Antibody Fv variants against cingulin

The target is cingulin from Streptococcus sanguinis: MLDRKERQKLDDAHDLRLKQFFRAEVILDSRMEEFEQHSHGLMEKVMEAFRAVPDASASPYLYKLEENLHDYRKEYNGMIDDILEQRYHENRSYYQKLDEK

The starting Fv, numbered sequentially along its heavy (H:) and light (L:) chains, is: VH: EVQLEQSGAELMKPGASVKISCKATGYDSRGRYMEWIKQRPGHSLEWIGEIGPIFGFAYYNEKVKGKVTFTADASSNTAYMQLSSLTSEDSAVYYCARTRGGLAYWGQGTTLTVSS VL: DIELTQSPATLSVTPGDSVSLSCRASQSVSNRLHWYQQKSHESPRLLIKYATQSVSGIPSRFSGSGSGTDFTLSINSVETEDFGVYFCQQDYSITETFGGGTKLDIK

In silico complex, binder last:
């Protein structure tokens, strides 16, 4: 059984690590949202620019922008998955320590 | 963890339109897209496309261009798929899904039957 | 589109047998190849992600190998609950695709 000071120290460390995971997730969500919005805004600008140029196609440039956005989303999904896995292990470790005497 | 609940089975006539819903509950990152998959009886799975919940950007399999429209309501965590100008080829089970690595979370499926 | 070809189309085995299911991609998908099981009247279930990685809650008798274009799902000592259809799927390209499936039947 953990004494009061040892238990408080364990709880404070656990709470800190959970807050760090949450902050990282919020940052990644914000960066994904910014990149997505920027990418679509750029696509609109490209379409507008090519509207004034008959006989030219915007399609190659739009496909490239779409590929970049999807690649960025793959990285975002991987990083979020890593954070969720680390949170799972942190919770498991914390409750195992609470069960030890 | 994430749970996906789809709207119930639909019986429709050719030429009609239908809207299938998929509500997400449980913890998930707000940046994840909702995937939509079709499965005709006796056939494999077919990716229809995906929609982002925040800005509503949607990406479609070219094979369904003009047939399918995705929408999303971020406040209710619900995504929608509308199929228009229904034919017997649209009779299938439709799934929503979400990734965690692969497609880790699946809705229960919505059976659509289009009969004359 | 990246075509995924699964073989064999049907595989009949006795419980206790060990089996391998093949998925071949028409071009490299790196490690972005995932395996699913689907039983009658059920949604698919993710078995293996990223070609080789285990999924929480999936029995350890399921394993995956391969990269690039040639992928294998292995089931060590098949159990009666394992009968059903197995699909591979790639999400390397923007347009995702599934294989045609391999049906695992009781011999």

All structures and binding outcomes here are computed predictions, not laboratory measurements.

The first candidate changes H:Phe57 to Tyr and H:Arg100 to Gly, which is predicted to weaken binding. Either ring at H:57 rests against target Glu36 and His40. H:Arg100, however, forms a salt bridge with target Glu85 and lies against Leu84, whereas glycine only grazes target Asp81. Losing the arginine is the likelier cost, despite new contacts from H:Arg32 to target Ile80 and from L:Asp91 to target His70. The starting design remains the current lead.

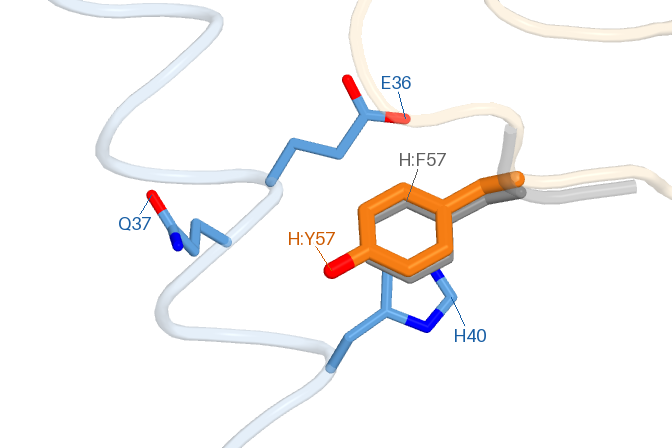
H:Phe57 to Tyr beside target Glu36, Gln37 and His40, with the old side chain gray, the new one orange and target residues blue. The close-ups each come from a single predicted structure, whose polar contacts are dashed; the text counts only contacts that most of the models share.

For H:Tyr33 to Leu with L:Asp91 to Glu, the predicted verdict is strongly destabilizing for binding. H:Tyr33 hydrogen bonds to target Glu36 and sits against it and Arg73, while L:Asp91 hardly reaches target Lys74. The candidate cannot be placed reliably on the target, so its new contacts are unknown. Leucine lacks both the ring and the hydroxyl, a plausible cause, but the longer glutamate may also contribute.

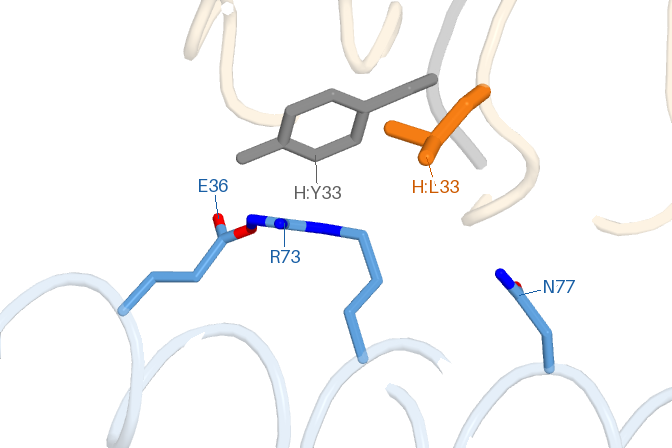
H:Tyr33 to Leu, with target Glu36, Arg73 and Asn77.

On this prediction, H:Arg100 to Asp with L:Ile94 to Gln would make binding much weaker. No dependable pose emerges. In the current lead's arrangement, aspartate would put a negative charge near target Glu85, which the arginine pairs with. Glutamine would also replace the hydrophobic side chain lying against target Glu66, Glu67 and His70 with a polar one. Either could account for the loss.

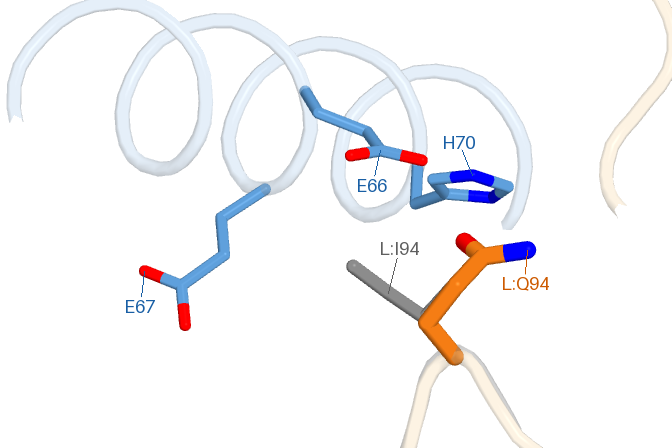
L:Ile94 to Gln laid onto the earlier design's pose, with target Glu66, Glu67 and His70.

Change H:Pro53 to Phe and what you get is an improvement in predicted binding. Neither residue at this CDR-H2 position keeps a steady contact with the target, but the pose shifts. H:Asp28 gains a salt bridge to target Arg87, and H:Arg32 pairs with target Asp29 and settles against Tyr76. In exchange, H:Tyr27 loses its hydrogen bond to target Glu25, and H:Arg30 gives up its packing against target Asp29 and its salt bridge to Glu33. The effect appears indirect, perhaps because removing proline lets the loop settle differently. This candidate becomes the current lead.

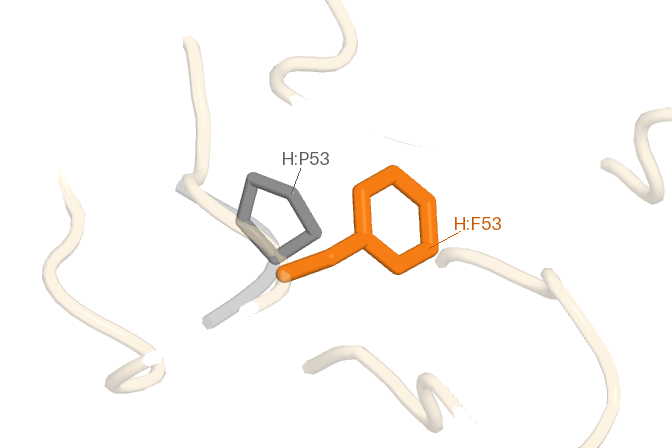
H:Pro53 to Phe, with no target residue near enough to be drawn.

Changing H:Ile54 to Tyr and L:Tyr92 to Asn is predicted to weaken binding greatly. H:Ile54 leans on target Glu33, and the larger tyrosine finds no lasting contact. At L:92, both residues only brush target His70 and Asp71. The losses spread further: H:Tyr33 no longer packs against target Glu36, H:Thr99 leaves target Asn77, and L:Lys49 loses its salt bridge to target Glu85. This suggests a wider disturbance of the fit, though it cannot be assigned to either change.

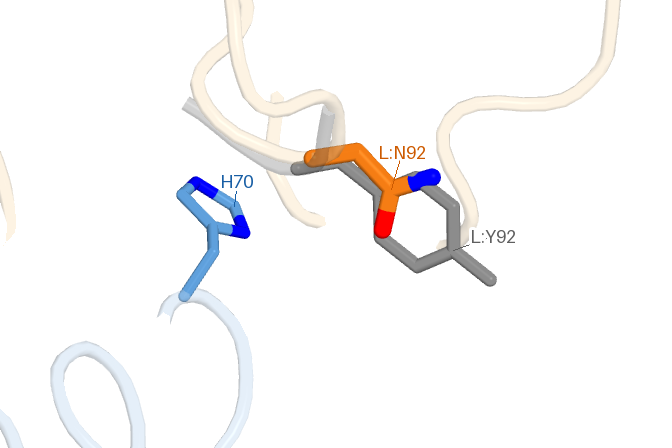
L:Tyr92 to Asn, with target His70.

For H:Phe57 to Met with H:Tyr59 to Asn, the computed verdict is strongly destabilizing. In the current lead, H:Tyr59 hydrogen bonds to target Glu36 and His40 and fits against His40, Leu69 and Arg73, while H:Phe57 also covers target Glu36 and His40. The candidate has no trustworthy pose. Flexible methionine and short asparagine probably cannot replace the broad surface of these neighboring rings.

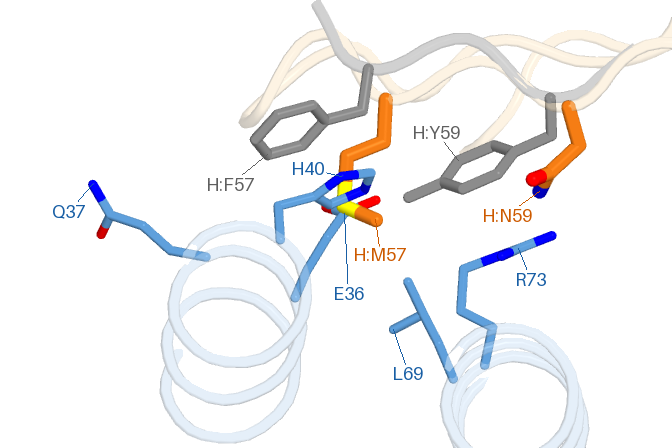
H:Tyr59 to Asn and H:Phe57 to Met laid onto the earlier design's pose, with target Glu36, Gln37, His40, Leu69 and Arg73.

As modelled, H:Arg30 to Lys with H:Phe55 to Leu would make binding stronger. H:Arg30 has a salt bridge to target Asp29, whereas lysine holds no steady contact. H:Leu55 keeps the phenylalanine's contacts with target Glu33 and Gln37 and adds Glu36. The smaller, branched side chain may fit this stretch of helix better, although the two changes are not tested separately. Both are carried forward in the current lead.

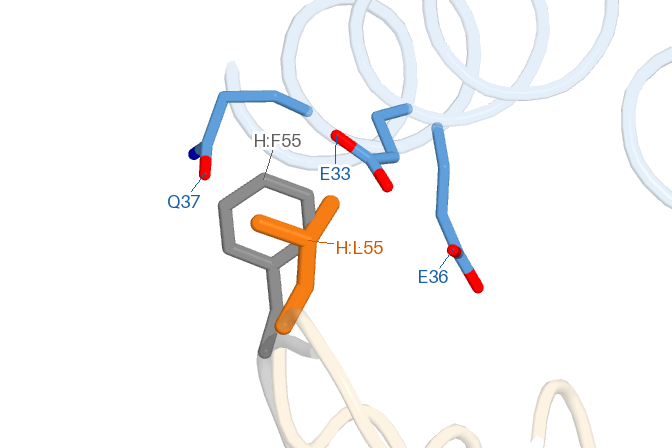
H:Phe55 to Leu, with target Glu33, Glu36 and Gln37.

Change H:Tyr59 to Ile and L:Arg32 to Gln, and what you get is a steep decline in predicted binding. Isoleucine cannot supply the tyrosine's hydrogen bonds to target Glu36 and His40. L:Arg32 lies along target Lys74 and hydrogen bonds to its backbone, and glutamine is shorter and uncharged. Both sites may suffer, but the candidate's placement is too uncertain to show how.

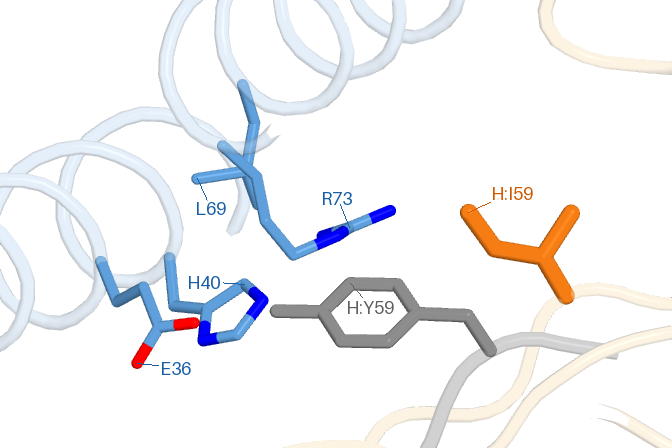
H:Tyr59 to Ile, with target Glu36, His40, Leu69 and Arg73.

Changing H:Phe57 to Trp and L:Ser56 to Thr is predicted to leave binding about as it is. Tryptophan stays against target Glu36 and His40 but drops the phenylalanine's contact with Gln37. Threonine rests on target Tyr88, which serine only skims. H:57 seems to have room for a larger ring, though small opposing effects could be cancelling. Neither change is kept.

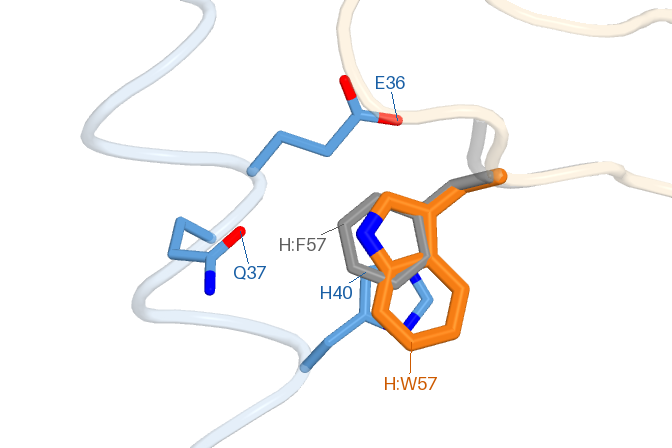
H:Phe57 to Trp, with target Glu36, Gln37 and His40.

For H:Leu55 to Pro with L:Tyr92 to Lys, the predicted verdict is a large destabilization of binding. H:Leu55 sits against target Glu33, Glu36 and Gln37, and L:Tyr92 makes a backbone hydrogen bond to target His70. The new contacts cannot be read with any confidence. Proline offers less reach and restricts the backbone, so it may distort CDR-H2, while the lysine's part cannot be separated here.

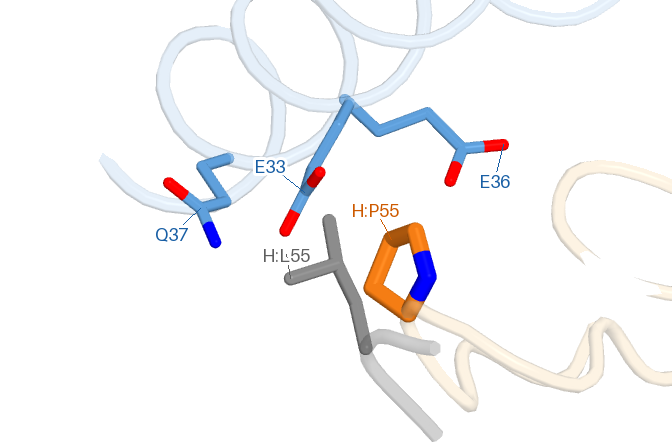
H:Leu55 to Pro, with target Glu33, Glu36 and Gln37.

On this prediction, H:Tyr59 to Gly alone would make binding much weaker. Glycine keeps neither the hydrogen bonds to target Glu36 and His40 nor the packing against His40, Leu69 and Arg73. The pose also moves, and packing is lost between H:Arg32 and target Tyr76, H:Thr99 and target Asn77, and L:Asp91 and target Lys74. Because nothing else is changed, the loss belongs to this position, and it suggests that the tyrosine helps seat the whole Fv.

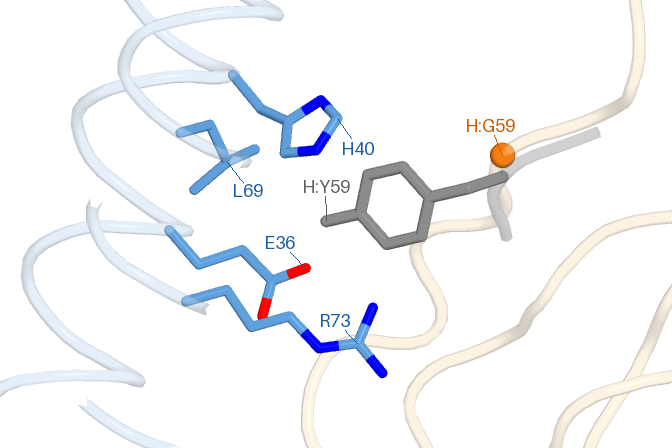
H:Tyr59 to Gly, with target Glu36, His40, Leu69 and Arg73.

Change H:Arg32 to Phe and H:Glu50 to Asp, and the result is a sharp fall in predicted binding. H:Arg32 forms salt bridges with target Glu25 and Asp29, hydrogen bonds to Tyr76, and lies against Tyr76 and Ile80. H:Glu50 pairs with target Arg73 and Lys74. No reliable complex is modelled, but the chemistry suggests two costs: phenylalanine cannot pair with the acids, and aspartate, though still negative, may be too short to reach its partners.

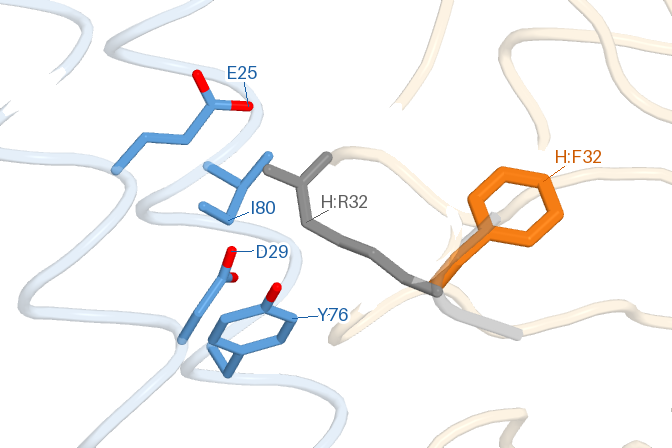
H:Arg32 to Phe, with target Glu25, Asp29, Tyr76 and Ile80.

Changing H:Tyr59 to Phe and H:Gly101 to Asn is expected to weaken binding greatly. Phenylalanine keeps the ring but lacks the hydroxyl for hydrogen bonding to target Glu36 and His40. H:Gly101 only just meets target Asp81, and adding a side chain there could crowd the interface or strain CDR-H3. With an uncertain pose and a second change present, this result does not establish that the hydroxyl is essential.

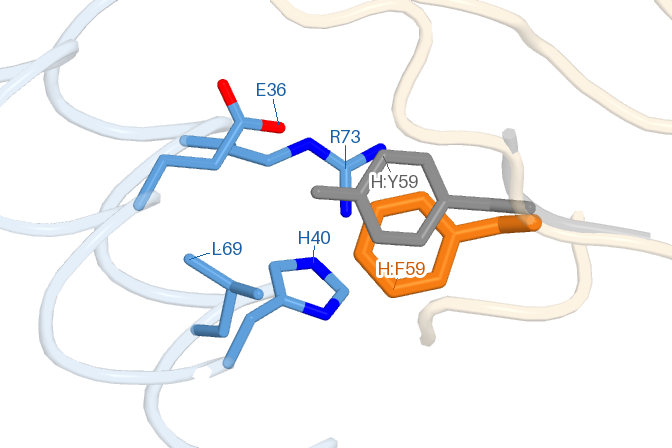
H:Tyr59 to Phe laid onto the earlier design's pose, with target Glu36, His40, Leu69 and Arg73.

For H:Phe57 to Tyr with L:Tyr92 to Lys, the computed verdict is stabilizing for binding. H:Tyr57 stays against target Glu36 and His40 and hydrogen bonds to Gln37, where phenylalanine only packs. L:Lys92 loses the backbone hydrogen bond to target His70 and merely grazes His70 and Asp71. Elsewhere, H:Tyr33 meets target Tyr76, and salt bridges form from H:Glu35 to target Lys74 and from L:Arg32 to target Glu75. Neither change can take sole credit, and both enter the current lead. Their acceptance points to H:Gly100 and H:Pro55 as the likelier liabilities in the earlier pairings, although the backgrounds differ.

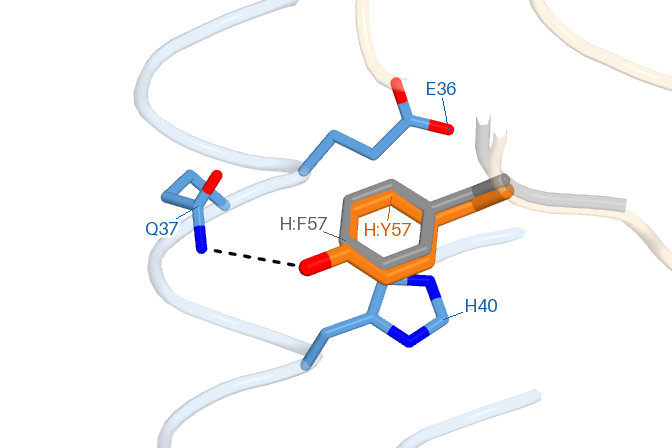
H:Phe57 to Tyr, with target Glu36, Gln37 and His40.

As predicted here, H:Arg32 to Phe with H:Tyr59 to Glu would make binding far weaker. The candidate cannot be positioned with confidence. It removes the positive charge that pairs with target Glu25 and Asp29, along with the ring resting on target His40, Leu69 and Arg73. The new glutamate may also be repelled by target Glu36. The current lead stands.

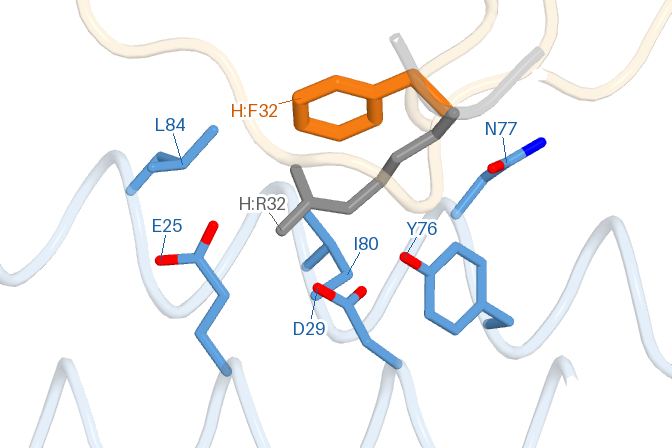
H:Arg32 to Phe, with target Glu25, Asp29, Tyr76, Asn77, Ile80 and Leu84.

The best design overall carries H:Arg30 to Lys, H:Pro53 to Phe, H:Phe55 to Leu, H:Phe57 to Tyr and L:Tyr92 to Lys. Its interface is modelled with confidence, and it is predicted to bind far better than the starting Fv.

Its sequence is: VH: EVQLEQSGAELMKPGASVKISCKATGYDSKGRYMEWIKQRPGHSLEWIGEIGFILGYAYYNEKVKGKVTFTADASSNTAYMQLSSLTSEDSAVYYCARTRGGLAYWGQGTTLTVSS VL: DIELTQSPATLSVTPGDSVSLSCRASQSVSNRLHWYQQKSHESPRLLIKYATQSVSGIPSRFSGSGSGTDFTLSINSVETEDFGVYFCQQDKSITETFGGGTKLDIK

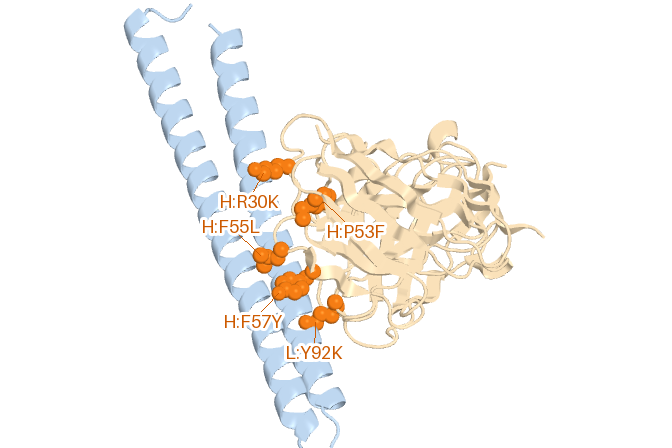
The whole final complex, with the target pale blue, the binder pale orange and the side chains that differ from the start as orange spheres.

Against this helical site, the predictions favor aromatic side chains that can also hydrogen bond around target Glu36, Gln37, His40 and Arg73. H:Tyr59 has the firmest support, since every candidate that replaces it fares far worse, including one with no other change. H:Tyr33 and H:Tyr57 share that patch, and H:57 also accommodates phenylalanine or tryptophan. Branched hydrophobic residues at H:54 and H:55 suit the surface around target Glu33, and phenylalanine is favored over proline at H:53 even without a steady contact.

The predictions also favor matched charges. H:Arg32 faces target Glu25 and Asp29, H:Arg100 and L:Lys49 face target Asp81 and Glu85, and L:Arg32 faces target Glu75. Among the binder's acids, H:Glu50 meets target Arg73 and Lys74, H:Glu35 and L:Glu96 also pair with target Lys74, and H:Asp28 meets target Arg87. The predictions argue against removing or reversing the charge at H:32 or H:100, shortening H:Glu50, replacing the tyrosines at H:33 and H:59, and putting proline at H:55, though most of these cautions rest on paired changes.